# Nanobody substitutions against a Synergistales nucleoside phosphorylase

A tyrosine on a β-strand, offering both an aromatic face and a hydroxyl, marked the modelled binding site on the pyrimidine/purine nucleoside phosphorylase from Synergistales. The binder was a 119-residue nanobody. All structures and outcomes here were computed, not measured, and real binding may differ.

Target sequence: MSEFINSVDVKVKVNIYCDGKVQSRTLRYPDGKTQTLGVYLPGEFEFHSDGPEKVVMTAGAVEVLFPGDKGWRLVETGGCYDVPANTVFKVRCSEISEYICDFL

Starting nanobody: QLQLVESGGGLVQAGGSLRLSCTASGRTYAMGWFRQGPGKEREFVALINWIRGTTYYADSVKGRFTISRDNAKNTLYLQMNSLKSEDTAVYYCAASTSRDSPRISFDYWGKGTRVTVSS

Modelled complex:
């Protein structure tokens, strides 16, 4: 993973979730695709996403729980998880964790 | 501070109906119902997002439950029909105040209202 992302628009307004415990910054590429760079502080969070996402963990680790899962799944740095379209899912972590989210 | 107040829980026989209500004290952009059965994780039931014009239901409740909102009263409803013993849970109202974010987070939660479905 490159240390720097080049030649993108950076949305000035930050995305704030969960009373500040989850934050992300939106990037827009020349072809119109968007991506977020984000941080999870320790906690447990519940999100809804309209479209499909691919999330890559770049620091720390999270556990995720999707509809129909029997238990939480661990996703460590370098790992990823996919969010299906129109999904409510849970994320929890015990350490500060960082991610990149692609909107597909 | 946004407050959510649920009402309408109670005891009902299987096959029956209940209607839950949740009144919000301030501005919201999406609201939903979640439930927690004995010994289980809290699970999603239904949501409505009027900024994006969407509703979603958990598979376990599709066709039986209907979520709706009265914008003038800032009140969320859940009409629960054809109730089953598996629907026994504490039902929580949740709300999002995130308007323009790529995801919707459920930041505010009510204290819950208990629904018991007897056979």
């Amino acid at each position: 993973m490159s240390e720097f992302i080049n030649s993108v628009d950076v949305k000035v307004k930050v995305n704030i979730y969960c009373d500040g415990k989850v934050q992300s910054r939106t990037l827009r590429y020349p072809d119109g695709k968007t991506q977020t760079l984000g941080v999870y502080l320790p906690g447990e969070f519940e999100f809804h996403s309209d479209g499909p996402e691919k999330v890559v963990m770049t620091a720390g680790a999270v556990e995720v729980l999707f509809p129909g899962d029997k238990g939480w799944r661990l996703v460590e740095t370098g790992g990823c998880y996919d969010v299906p379209a129109n999904t409510v899912f849970k994320v929890r972590c015990s350490e500060i964790s960082e991610y990149i989210c692609d909107f597909l | 501070q946004l407050q959510l107040v649920e009402s309408g829980g109670g005891l009902v026989q299987a096959g029956g109906s209940l209607r839950l209500s949740c009144t919000a004290s301030g501005r919201t952009y999406a609201m939903g119902w979640f439930r927690q059965g004995p010994g289980k994780e809290r699970e999603f039931v239904a949501l409505i997002n009027w900024i994006r014009g969407t509703t979603y239901y958990a598979d376990s409740v599709k066709g039986r439950f209907t979520i709706s909102r009265d914008n003038a009263k800032n009140t969320l409803y859940l009409q629960m029909n054809s109730l089953k013993s598996e629907d026994t849970a504490v039902y929580y109202c949740a709300a999002s105040t995130s308007r323009d974010s790529p995801r919707i987070s459920f930041d505010y939660w009510g204290k819950g209202t208990r629904v018991t479905v007897s056979s």

Numbering is sequential along each chain, not by an antibody scheme, and residues are the binder's unless assigned to the target. In the starting design, the first lead, CDR3 lay against that tyrosine, target Y17, and paired its backbone with target E46 and H48. R103 formed a salt bridge with target E53.

## CDR3 along the target strands

The first mutant combined S98G, S101K and F106Y. S98 had grazed target I16 and Y17, S101 had rested on target N15 and Y17, and F106 had paired with the target E46 backbone. According to the prediction, it bound far worse than the current lead. No reliable pose emerged, leaving the cause unresolved.

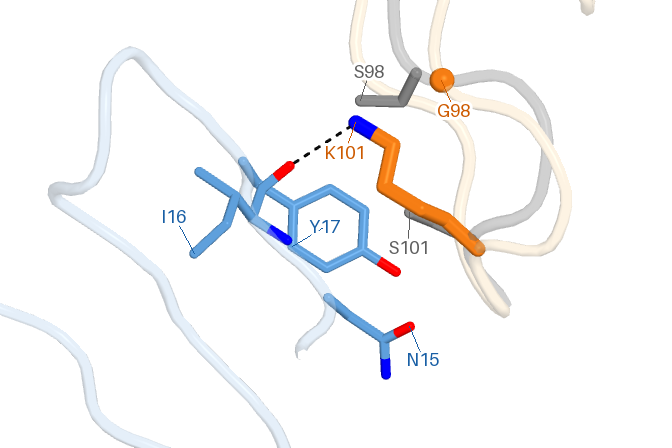
S101K and S98G near target N15, I16 and Y17, with old side chains gray, new ones orange and target residues blue. These views use one predicted model apiece and draw its polar contacts as dashes; the text follows the consensus of the predictions, so the two can differ.

P102R, I104V and S105A changed residues that had met target N15 and F103, the target H48 backbone, and target Y17 and F47, respectively. The predicted outcome was a gain of affinity, and this mutant became the current lead. R102 hydrogen-bonded to target T34 and still touched target F103, while V104 and A105 preserved their predecessors' contacts. F106 gained packing against target E46 and H48, suggesting that smaller neighbours let the loop settle.

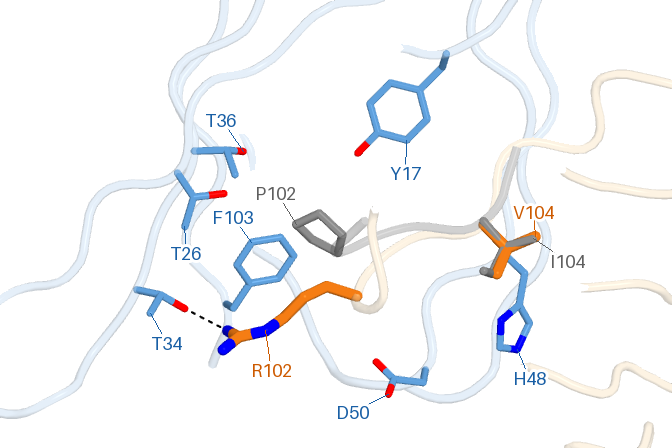
P102R and I104V near target T34, H48 and F103.

## The CDR2 flank and CDR3

Y56P and D100K replaced a tyrosine that had contacted target H48, D50 and N86 and an aspartate that had brushed target N15. Next to the current lead, the mutant was predicted to bind worse. P56 retained only target H48, losing a hydrogen bond to target D50, and K100 approached target K11. Lost contacts or charge repulsion could have been responsible.

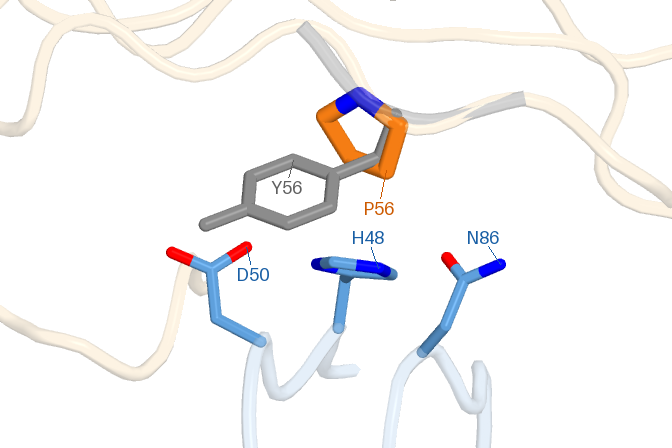
Y56P near target H48, D50 and N86.

S98A and D107F removed side chains that had hydrogen-bonded to the target backbone at I16 and C18, respectively. After these substitutions, the binder was predicted to hold on more tightly, and both were carried forward. A98 stayed against target Y17, F107 lay across target C18, D19 and K21, and R102 traded target T34 for a backbone bond with target D50. The ring's broad packing may have outweighed the lost hydrogen bonds.

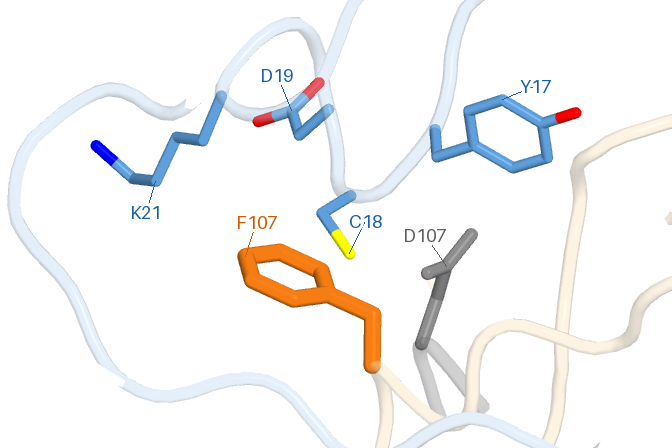
D107F near target C18, D19 and K21.

## Around target D50, E53 and F103

R52K and R102L replaced arginines that had engaged target D50 through a salt bridge and a backbone bond, respectively. The prediction had this mutant binding worse than the current lead. K52 kept the salt bridge, and L102 still touched target F103 but lacked the backbone bond. That loss, or the separation of F107 from target K21, may have mattered.

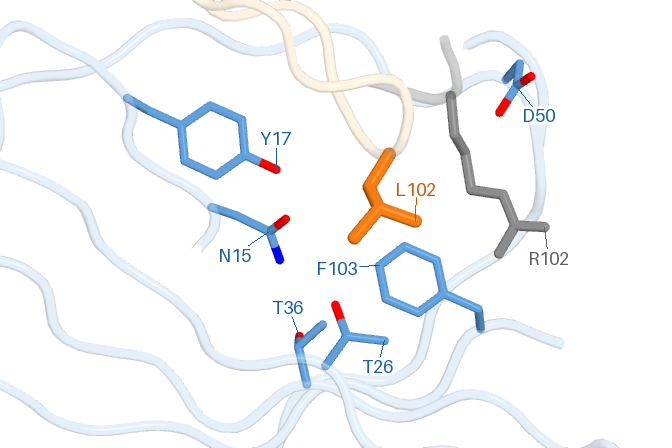
R102L near target D50 and F103.

R102Y and V104Y put tyrosines where the backbone had paired with target D50 and H48. The computed result was a large loss of affinity. Both pairings survived, Y102 spread over target D50 to P52, and Y104 leaned on target H48. These added contacts did not explain the loss, although the bulky rings may have shifted the loop, since F107 left target K21.

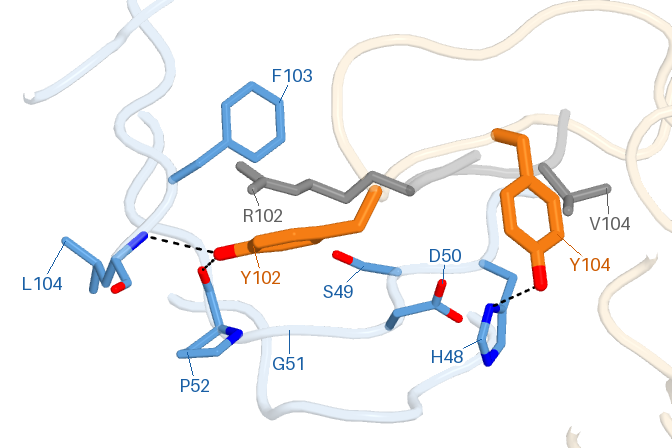
R102Y and V104Y near target H48, D50, P52 and F103.

I51G, R103K and F107D came next. I51 had made no steady contact, R103 had engaged target Y17, F47 and E53, and F107 had covered target C18, D19 and K21. Compared with the current lead, modelled binding was far worse. K103 reproduced the arginine's contacts, whereas D107 reached only target C18. Loss of the ring was a plausible cause, though not an isolated one.

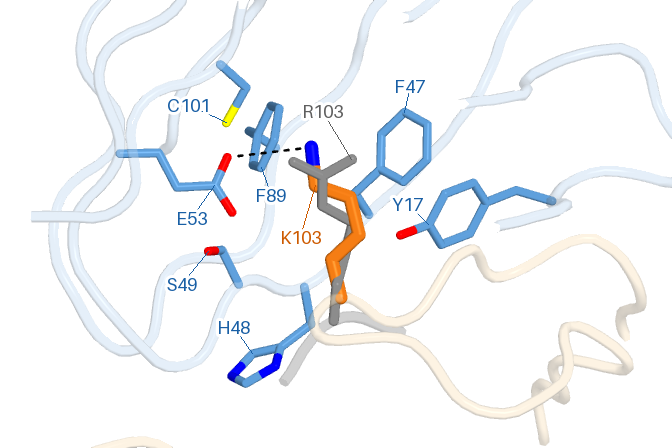
R103K near target Y17, F47 and E53.

## The target's H48 strand and C18–D19 loop

V104L and Y108R altered the backbone partner of target H48 and a tyrosine that had skimmed target D19. Afterwards, the binder was expected to hold on far more loosely. L104 added packing against target H48 and R108 formed a salt bridge with target D19. However, D100 lost target Y17 and R102 lost target D50, suggesting an unfavourable loop rearrangement.

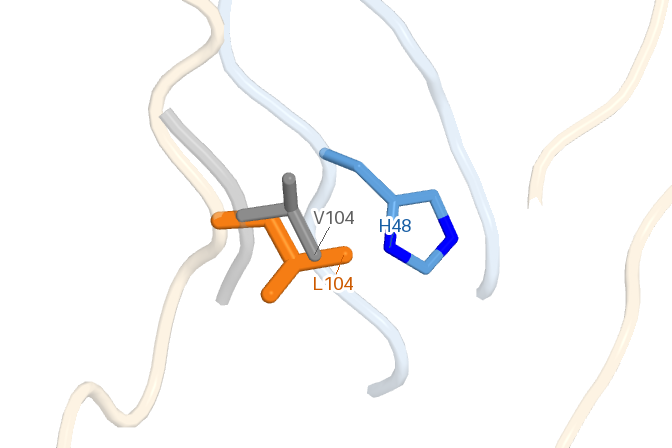
V104L beside target H48.

V104I, F106Y and F107Y slightly enlarged the backbone partners of target H48 and E46 and the ring over target C18, D19 and K21. According to the prediction, binding was far worse than for the current lead. The backbone bonds persisted, but Y106 packed against target H48 instead of E46, and Y107 missed target K21. This stretch apparently tolerated little added bulk or polarity.

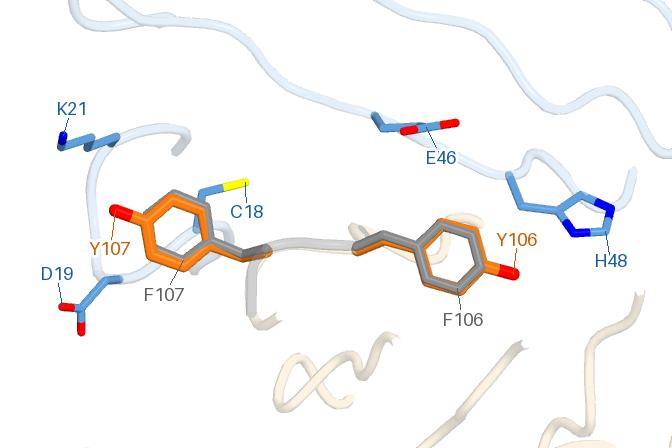
F107Y and F106Y near target C18, D19, K21, E46 and H48.

R102P, V104I and F107D restored starting residues at positions that had contacted target D50 and F103, target H48, and target C18, D19 and K21, respectively. The predicted outcome was a steep fall in affinity. P102 touched target N15 and F103 but made no backbone bond with target D50, and D107 reached only target C18. Both losses may have contributed.

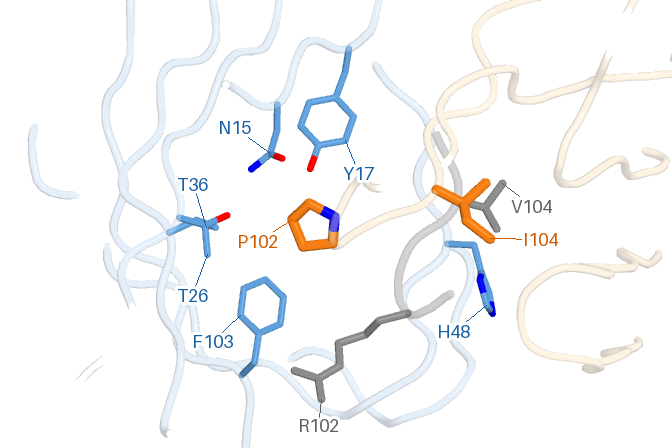
R102P and V104I near target N15, H48 and F103, with the old binder laid onto the new pose.

V104I and F107D were then made with R102 retained, again changing the partner of target H48 and the ring reaching target K21. Next to the current lead, this mutant was also modelled to bind far worse. I104 touched target H48, and D107 hydrogen-bonded to the target C18 backbone, which apparently could not replace the ring's packing. A large loss therefore did not require the proline.

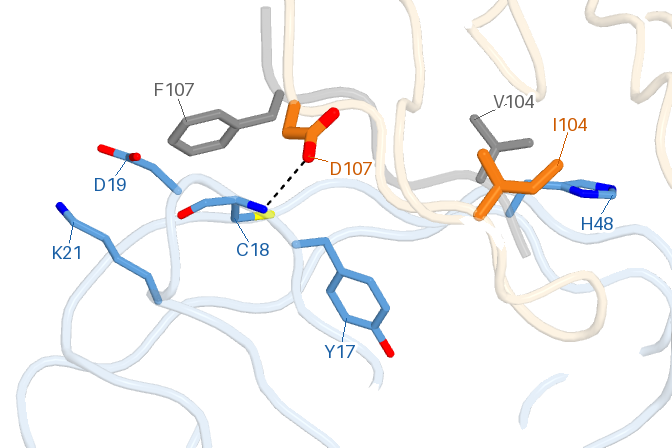
F107D and V104I near target C18, D19, K21 and H48.

R102N and F107D left V104 in place and removed side chains that had rested on target F103 and on target C18, D19 and K21. The binder's predicted hold became far looser. N102 kept the backbone bond with target D50 but lost target F103, and D107 again met only target C18. Hydrogen bonds seemed insufficient without the surrounding packing.

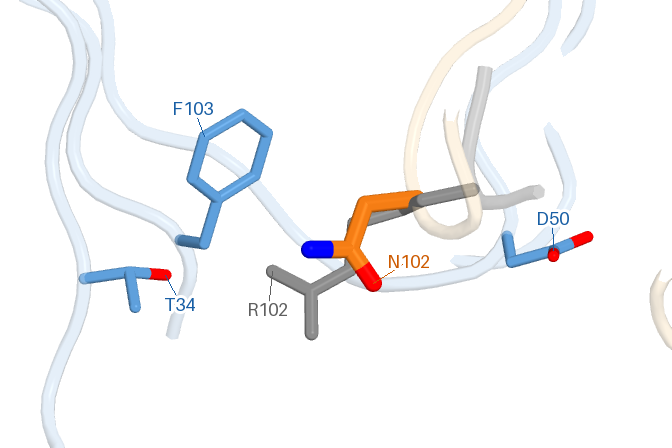
R102N near target T34, D50 and F103.

F106V and Y108R replaced one ring that had lain against target E46 and another just within reach of target D19. The prediction placed binding far below that of the current lead. No dependable pose was available to explain this, although both mutants containing R108 had now fared poorly.

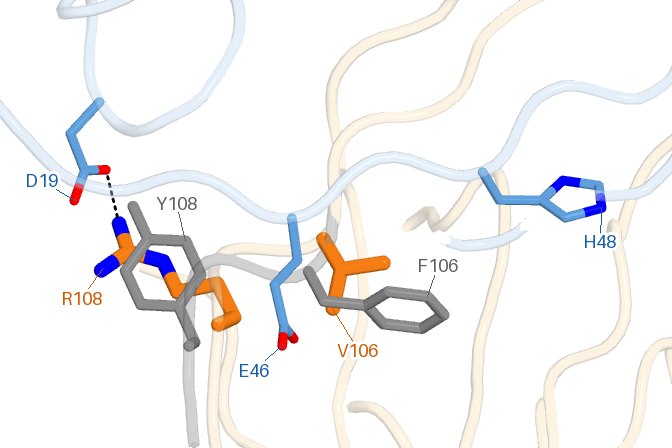
F106V and Y108R near target D19, E46 and H48.

R102Y and F107L changed the residue contacting target D50 and F103 and the ring spanning target C18, D19 and K21. A large loss of affinity was computed. Y102 lay among target N15, T26, T36 and F103 without the bond to target D50, and L107 fell short of target K21. Hydrophobicity alone may not have sufficed at position 107.

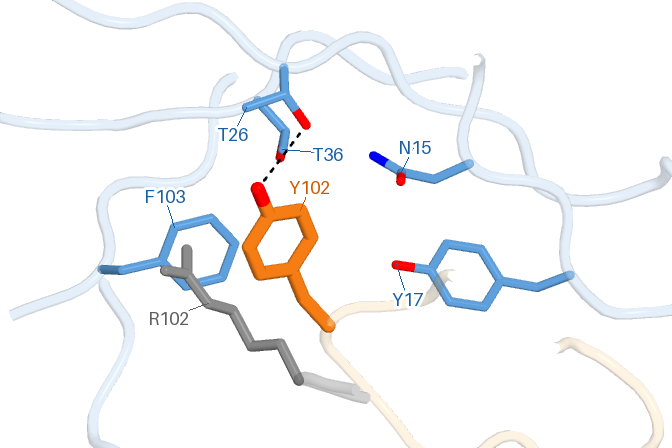
R102Y near target N15, T26, T36 and F103, with the old binder laid onto the new pose.

S101L and F107R replaced a serine that had grazed target D50, along with the same ring. Relative to the current lead, expected binding was far worse. L101 remained peripheral, while R107 touched target C18 and formed a salt bridge with target D19. An ion pair was probably a poor exchange for aromatic packing here.

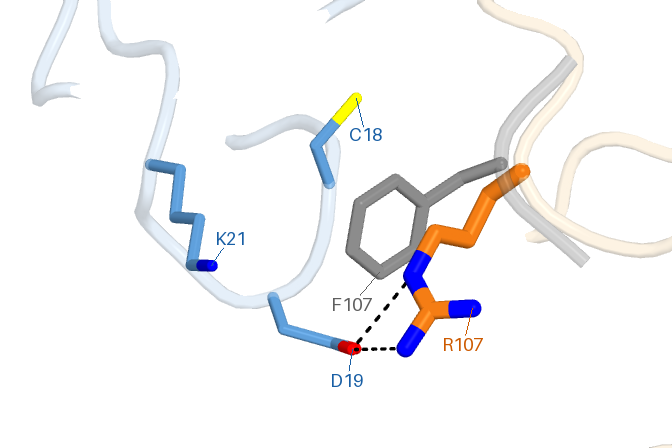
F107R near target C18, D19 and K21.

## The periphery of CDR1 and CDR3

A30G in CDR1 and R99E in CDR3 changed residues with no steady target contact. After these substitutions, the binder was predicted to hold on more tightly, and the mutant became the current lead. E99 lightly touched target K13, and R103 lost its packing against target F47. Charge reversal near a lysine may have helped, but the contacts explained little, and G30 could also have contributed.

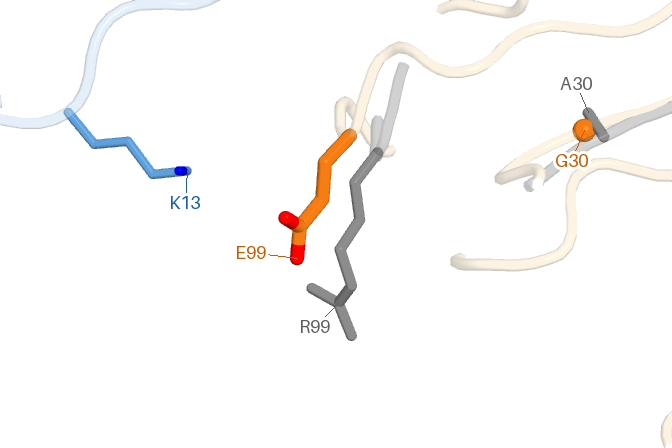
R99E and A30G, shown with target K13.

## The whole interface

This lead was the best design overall, with far better predicted binding than the start and a confidently modelled interface. It carried A30G, S98A, R99E, P102R, I104V, S105A and D107F.

Final nanobody: QLQLVESGGGLVQAGGSLRLSCTASGRTYGMGWFRQGPGKEREFVALINWIRGTTYYADSVKGRFTISRDNAKNTLYLQMNSLKSEDTAVYYCAASTAEDSRRVAFFYWGKGTRVTVSS

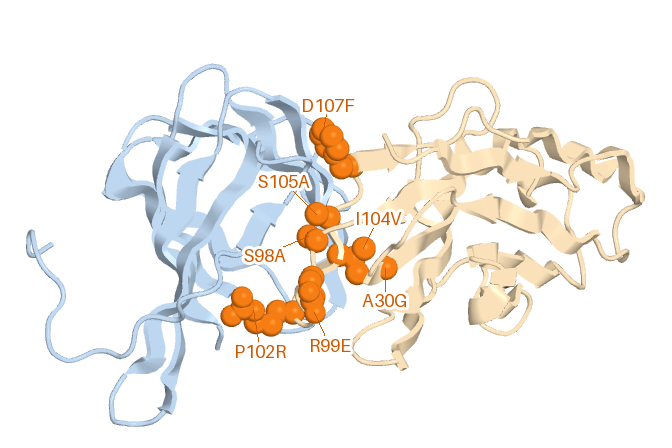
The final complex, with the target pale blue, the binder pale orange and side chains that differ from the start as orange spheres.

The predictions favoured a CDR3 whose backbone paired with target D50, H48 and E46 through positions 102, 104 and 106. Since substitutions always came in groups, individual preferences remained inferences: arginine at 102 against target F103, compact valine and alanine at 104 and 105, and phenylalanine at 106 and 107, the latter covering target C18, D19 and K21.

In the favoured model, A98, D100, R103 and A105 surrounded target Y17, while R52 and R103 supplied positive charges for target D50 and E53. F34, F44, L47 and Y56 provided hydrophobic or aromatic cover for target V88 and H48. The predictions disfavoured mutants with proline at 56, anything larger than valine at 104, arginine at 108, or a replacement for R102, F106 or F107, even when new hydrogen bonds or salt bridges formed.